# Recognizing the strands and helix of a HicB-like antitoxin

A tyrosine lies on a β-strand of this bacterial protein, annotated as containing a HicB-like antitoxin domain. The site around it spans strands, a glutamate-rich loop and one face of a helix. The binder is a 73-residue helical miniprotein.

Target sequence: MRSYKVPIMIEPCEEGGYYAACPSLSGCASQGETYLEVLANIQEAVLGYIESLIAHGDPVPLAPLGEHLVHSAGTI

Starting binder: LREVYKLYALTGSFYEENRGSALARRAAFALFRELQAIARAAKSDEEERRYAKELEELREKLRRAVEEVARNN

This is the structural model for those sequences.
């Protein structure tokens, strides 16, 4: 699997916990009770989303990277 | 895991469109948790079919949540 540049946004919720999303992957989102939990959860969700796209021959709307890097463009 | 991630996408859109609603945020979080559990358990499209009933139930939960938010807004 090639590494991809994955923009991730993480925000705290008023009710507690955190919401995370990858805006480049429509609706790819997750939640967690802590910042570290939601970060792990969104990375797992992104990976599964990408793997599903590849397995079904769908385009991955992400820029590939030669290295495994994550770029956050969100409110954190 | 096509069906799981389609429902993820719908749930995420629901959350984003209704960020001002605590009802919507809580419903979306519950759905995300359940979907992630299925994604962890099912390793292939074949295994995903074993969870078809659970996925249908989650799809119905989302439908009801969308309707409830629409009525309360």
């Amino acid at each position: 699997m090639r590494s991809y540049k994955v923009p991730i946004m993480i925000e705290p919720c008023e009710e507690g916990g955190y919401y995370a999303a990858c805006p480049s992957l429509s609706g790819c989102a997750s939640q967690g009770e802590t910042y570290l939990e939601v970060l792990a959860n969104i990375q797992e969700a992104v990976l599964g989303y990408i793997e599903s796209l590849i397995a079904h021959g769908d385009p991955v709307p992400l820029a590939p990277l030669g290295e495994h890097l994550v770029h956050s463009a969100g409110t954190i | 895991l096509r069906e799981v991630y389609k429902l993820y996408a719908l749930t995420g859109s629901f959350y984003e469109e209704n960020r001002g609603s605590a009802l919507a945020r809580r419903a979306a979080f519950a759905l995300f948790r359940e979907l992630q559990a299925i994604a962890r358990a099912a390793k292939s499209d074949e295994e995903e079919r074993r969870y078809a009933k659970e996925l249908e139930e989650l799809r119905e939960k989302l439908r009801r949540a969308v309707e409830e938010v629409a009525r309360n807004n």

Every structure and outcome here is a computer model's view of the interface, not a laboratory measurement. Each mutant is made from the current lead, the best design so far, and compared with it. All mutations are in the binder, which begins without a reliable placement on the target.

## 1. Tyr8 to Pro, Arg25 to Pro, Asp45 to Asn

With these mutations, predicted binding drops. Neither version docks convincingly, so contacts offer no explanation. Proline lacks the backbone NH that a helix needs, and may distort the first and second helices here. The starting design remains the lead.

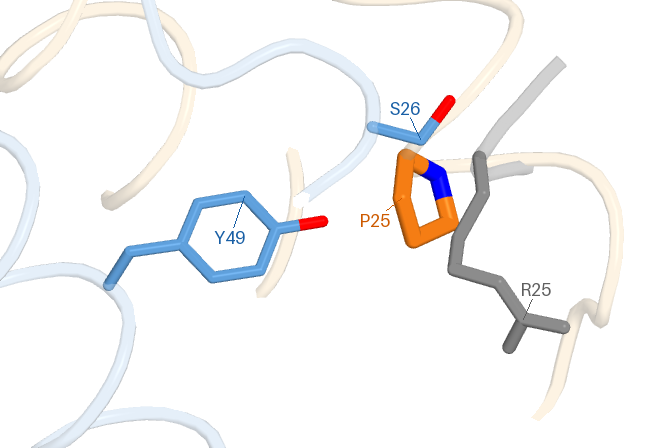
Arg25 to Pro near target Ser26 and Tyr49, with the old binder laid onto the new pose (old side chain gray, new one orange, target residues blue). Dashes in these pictures mark polar contacts in a single prediction; the discussion ignores those that don't recur across predictions.

## 2. Gln36 to Arg

This mutation is predicted to make a tighter binder, and a defined pose emerges. From the second helix, Arg36 hydrogen-bonds to target Ser30 and the backbone of target Gln31, and rests against target Asn41. Longer than glutamine and richer in donors, arginine plausibly suits a spot where strand meets helix. This mutant becomes the current lead.

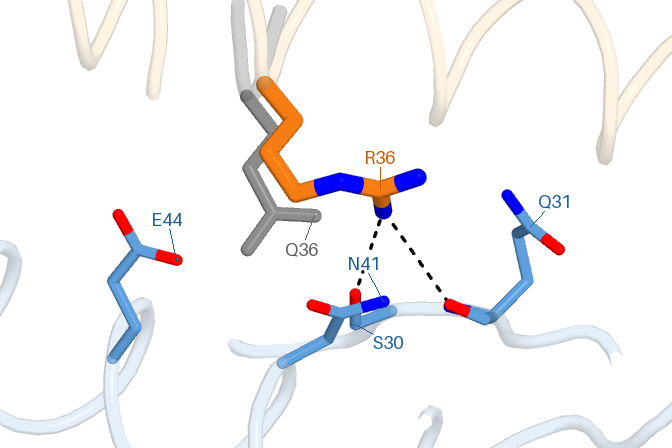
Gln36 to Arg with target Ser30, Gln31, Asn41 and Glu44.

## 3. Tyr5 to Val, Phe29 to Met, Asp45 to Leu

Set against the current lead, this mutant is a weaker binder in the model, and its placement is uncertain. In the lead, Tyr5 covers target Gly48 and Tyr49, Phe29 lies against target Cys13, Tyr19 and Gln31, and Asp45 hydrogen-bonds to target His56. The mutations remove flat rings and a polar partner together, so any could be responsible.

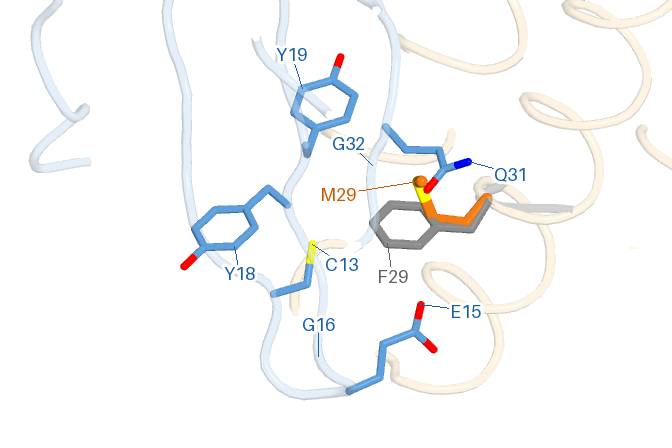
Phe29 to Met, laid onto the lead's pose, near target Cys13, Tyr19 and Gln31.

## 4. Tyr5 to Glu, Arg26 to Tyr, Arg33 to Met

For this mutant, the modelled interface binds far worse, with no dependable pose. Glutamate puts a charge where Tyr5 lay on the target helix, and methionine cannot keep the salt bridge from Arg33 to target Glu33. Arg26 only grazed target Glu15. The share of each mutation is unresolved.

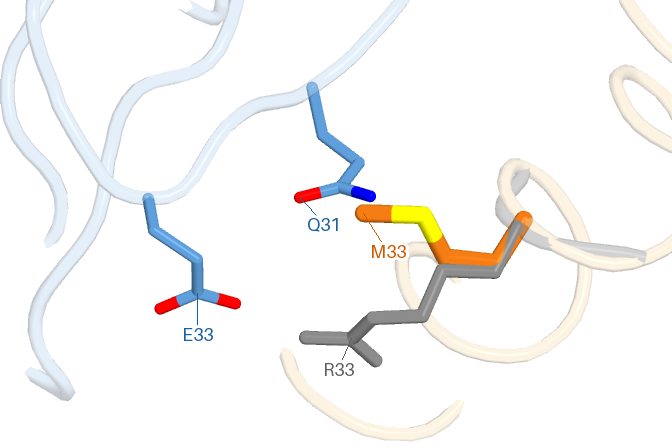
Arg33 to Met, laid onto the lead's pose, beside target Gln31 and Glu33.

## 5. Ala9 to Arg, Phe32 to Asn, Arg36 to His

These mutations lower predicted affinity and leave the docking unsettled. Ala9 sat against target Gly27, where arginine may not fit. Phe32 spread across target Tyr19, Ala29, Ser30 and Gln31, a surface that a small polar asparagine would probably cover poorly. Histidine also has less reach than Arg36.

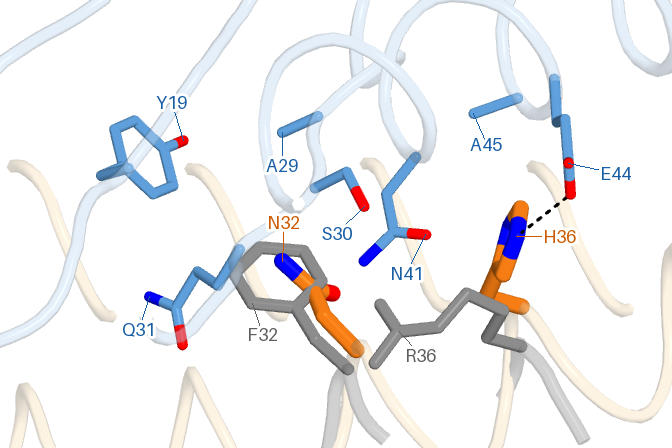
Phe32 to Asn and Arg36 to His near target Tyr19, Ala29, Ser30, Gln31 and Asn41.

## 6. Ser13 to Gly, Leu23 to Asn, Arg36 to Ile

In predicted binding, this combination is about even with the current lead. Positions 13 and 23 make no lasting target contact before or after. Ile36 still rests on target Asn41 but gives up arginine's hydrogen bonds. Meanwhile, binder Leu1 gains packing against target Tyr49 and Leu53, and the Arg2 backbone bonds to target Ser52, which may compensate. The lead keeps Arg36.

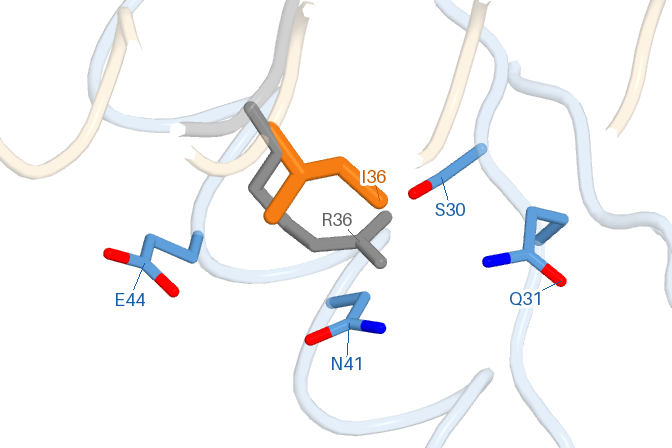
Arg36 to Ile with target Ser30, Gln31, Asn41 and Glu44.

## 7. Tyr5 to His, Arg26 to Lys, Arg33 to His

With these mutations, computed binding stays about level. His5 preserves the packing on target Gly48 and Tyr49 and hydrogen-bonds to that glycine's backbone, suggesting that another flat ring can serve. Lys26 loses a faint contact with target Glu15, and His33 merely brushes target Gln31 instead of pairing with target Glu33. Binder Leu1 and Arg2 again gain contacts on the target helix. The lead is unchanged.

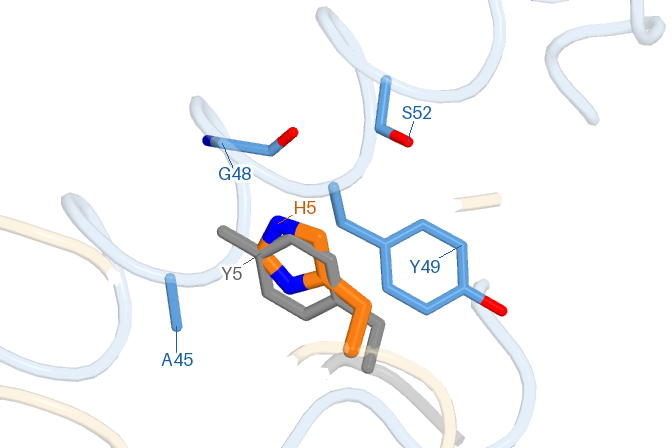
Tyr5 to His against target Ala45, Gly48, Tyr49 and Ser52.

## 8. Lys6 to Glu, Arg36 to Gln, Lys43 to Arg

These mutations are expected to make a looser binder, without a settled pose. Neither lysine held a steady target contact, whereas Arg36 engaged target Ser30, Gln31 and Asn41. The return to glutamine is the likeliest cause, since it undoes the gain of mutant 2.

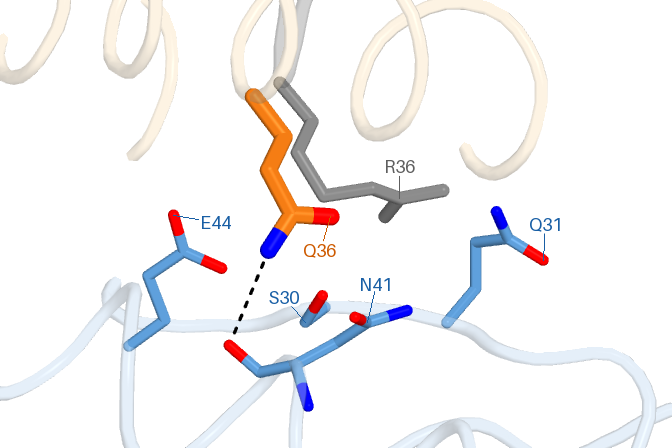
Arg36 to Gln near target Ser30, Gln31, Asn41 and Glu44.

## 9. Tyr5 to Val, Phe29 to Ser, Phe32 to Asn

Against the current lead, this mutant is predicted to be a much weaker binder, and it cannot be placed reliably. Tyr5 covered part of the target helix, while the phenylalanines covered the strands around target Tyr19 and Gln31. The smaller replacements would bury much less nonpolar surface, which probably accounts for their combined cost.

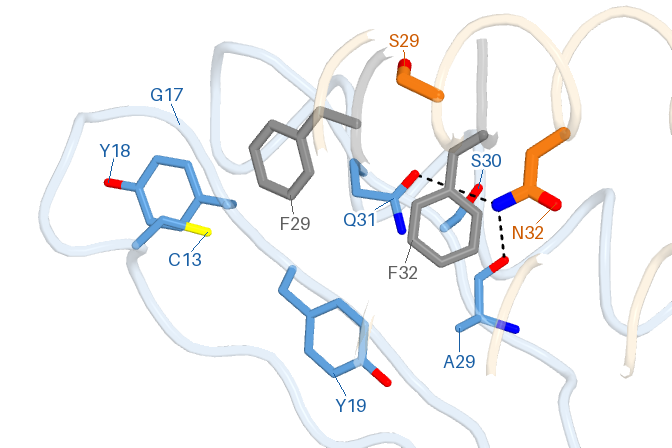
Phe29 to Ser and Phe32 to Asn near target Cys13, Tyr19, Ala29 and Gln31.

## 10. Tyr8 to Leu, Thr11 to Ile, Gly12 to Ser

With these mutations in the first helix, the modelled interface binds better. Gly12 only skimmed target Tyr19 and Ala29, but Ser12 hydrogen-bonds to that tyrosine and nestles against target Gly27. Leu8, like the tyrosine before it, touches the Gly27 region lightly, and position 11 still has no steady contact. Binder Phe29 picks up target Tyr18, while Phe32 loses target Ser30. The serine's bond is an appealing explanation, though not an isolated one. All three mutations enter the lead.

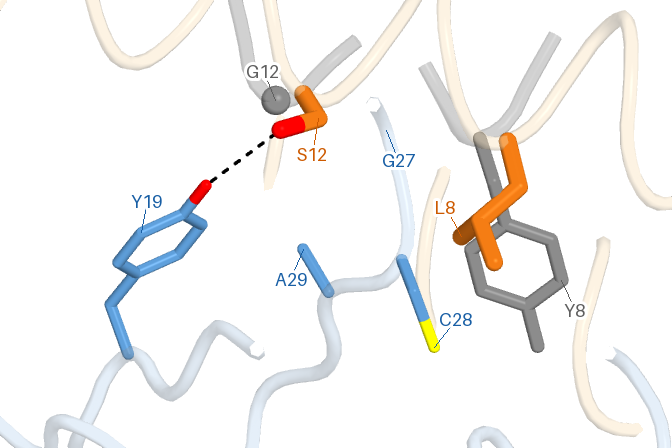
Gly12 to Ser and Tyr8 to Leu with target Tyr19, Gly27, Cys28 and Ala29.

## 11. Arg36 to Leu

This mutation sharply decreases predicted affinity, and the pose becomes unreliable. Leucine cannot supply the hydrogen bonds that Arg36 makes to target Ser30 and Gln31. Yet isoleucine was tolerated in mutant 6, so their loss is probably not the whole story. Side-chain shape or the different surrounding sequence may matter.

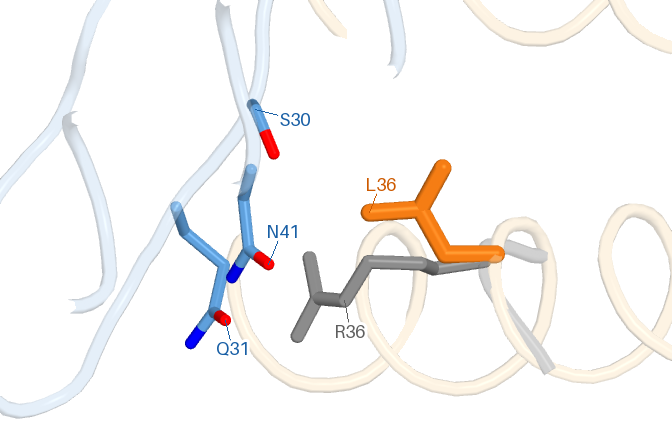
Arg36 to Leu, laid onto the lead's pose, near target Ser30, Gln31 and Asn41.

## 12. Ser12 to Pro, Arg26 to Phe, Arg40 to Gln

In computed binding, this combination is a large step backward, with no trustworthy pose. Proline removes the hydroxyl that bonded to target Tyr19 and may kink the first helix. Arg40 had a hydrogen bond to target Asn41 and a salt bridge to target Glu44, and neutral glutamine cannot form the latter. Phenylalanine also replaces a positive charge beside target Glu15. Any of these could contribute.

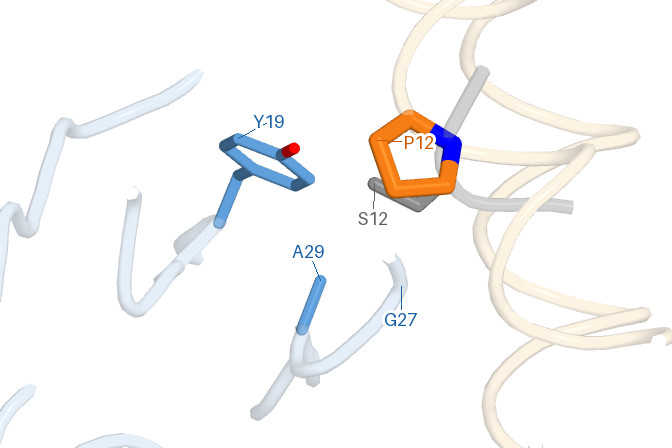
Ser12 to Pro near target Tyr19, Gly27 and Ala29.

## 13. Val4 to Ile, Ala22 to Met, Ala42 to Val

With these mutations, predicted binding rises greatly. Their own contacts do not explain it: positions 4 and 42 have no steady target partner, and Met22 grazes target Glu15 as alanine did. Elsewhere, binder Leu1 settles against target Tyr49 and Leu53, and its backbone bonds to target His56. Arg2, Arg25 and Arg26 lose packing with target His56, Cys13 and Glu15, respectively. The larger nonpolar side chains may steady the binder's own fold. This mutant becomes the current lead.

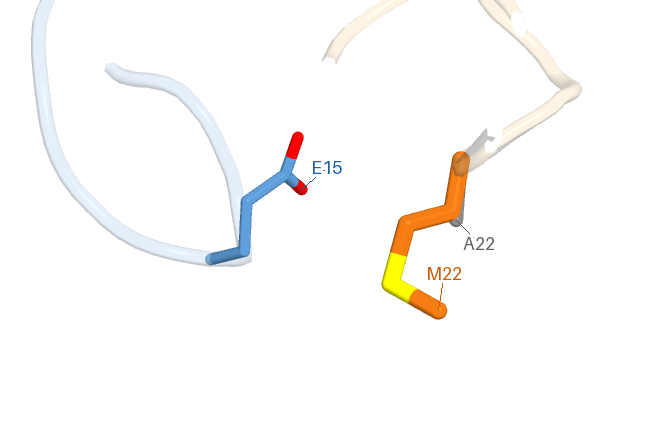
Ala22 to Met beside target Glu15.

## 14. Leu8 to Phe

This mutation is predicted to make a far looser binder. Phe8 still brushes target Gly27 and Ala29, but no longer target Cys28. Binder Ala9 loses its packing on target Gly27, Arg2 its packing on target Ser52, and Leu1 its bond to target His56, although Phe29 gains target Tyr19. A bulky ring may shift the first helix, which would also fit the gain when Tyr8 was replaced in mutant 10.

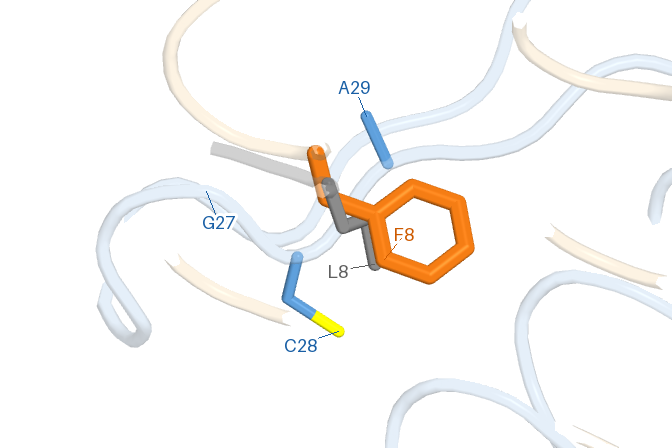
Leu8 to Phe with target Gly27, Cys28 and Ala29.

## 15. Tyr15 to Phe, Arg26 to Lys, Phe29 to Tyr

Compared with the current lead, this mutant is a much weaker binder in the model. Lacking a hydroxyl, Phe15 loses the hydrogen bond to target Glu11; it also leaves target Cys13, keeping target Tyr19. Tyr29 retains target Gln31 but loses target Cys13, Gly17 and Tyr18, and binder Arg36 drops a hydrogen bond to target Gln31. Lys26 appeared without evident harm in mutant 7, so suspicion falls on one or both ring changes.

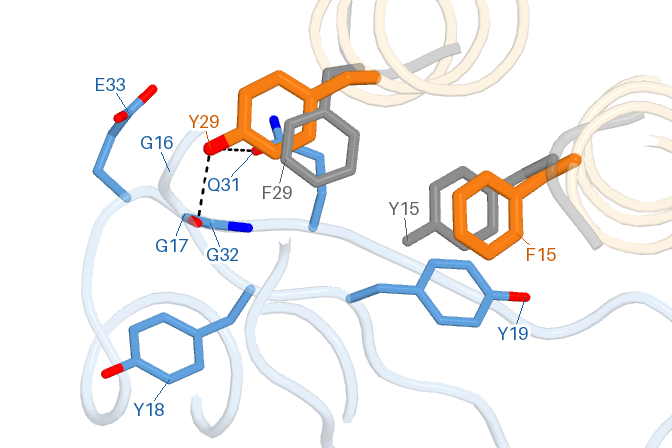
Phe29 to Tyr and Tyr15 to Phe near target Gly17, Tyr18, Tyr19 and Gln31.

## 16. Arg2 to Gln

With this mutation, the modelled interface binds worse. Gln2, at the binder's N-terminus, keeps both the backbone hydrogen bond and the packing with target Ser52, while binder Asp45 loses packing on target His56. These contacts explain little, but a positive charge may be useful near an acidic target.

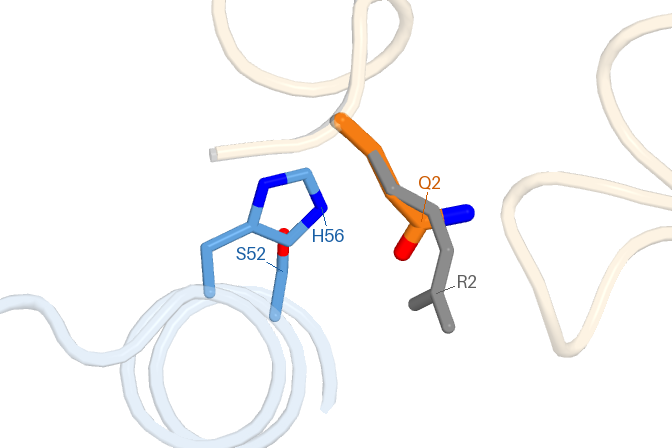
Arg2 to Gln beside target Ser52 and His56.

## 17. Arg26 to Lys, Glu34 to Ala, Ala41 to Glu

These mutations in the second helix leave predicted affinity roughly matched to the lead. Lys26 skims target Glu15 as arginine did, and positions 34 and 41 have no steady target contact. Target Cys13 exchanges packing with binder Tyr15 for packing with binder Arg25. The mutations are not carried forward.

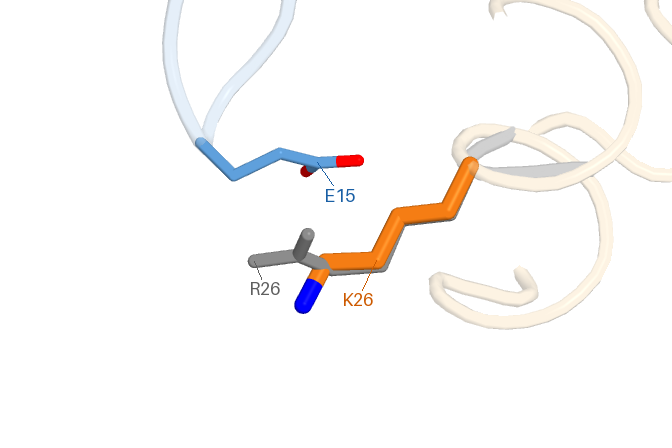
Arg26 to Lys beside target Glu15.

## The final design

The best design is mutant 13, which also carries the mutations of mutants 2 and 10. It has a well-defined modelled interface and is predicted to bind far better than the start.

Final sequence: LREIYKLLALISSFYEENRGSMLARRAAFALFRELRAIARAVKSDEEERRYAKELEELREKLRRAVEEVARNN

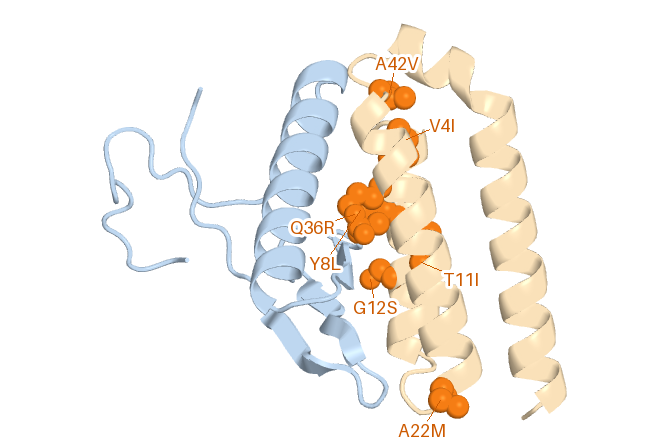
The final complex, with the target pale blue, the binder pale orange and side chains that differ from the start as orange spheres.

## What the target asks of a binder

On the target's strands, the predictions favor phenylalanines at binder positions 29 and 32, ringed by polar partners. Binder Ser12 and Glu16 hydrogen-bond to target Tyr19, and binder Tyr15 to target Glu11. Arginine is the best-supported choice at position 36, where it links target Ser30, Gln31 and Asn41. Binder Arg19, Arg25, Arg33 and Arg40 pair with surrounding glutamates, though none is tested alone and the Arg33 bridge appears dispensable.

On the target's helix, the model favors a flat ring at binder position 5, nonpolar Leu1, arginine at position 2, and Asp45 facing target His56. Near target Gly27 it prefers leucine at position 8, with small residues at 9 and 12. Ile4, Met22 and Val42 are favored as a group.

The clearest things to avoid are phenylalanine at position 8, leucine or glutamine at 36, and glutamine at 2. Helical prolines, loss of the interface rings, and moving a hydroxyl from ring 15 to ring 29 also accompany weaker predicted binding, though only in combined mutants.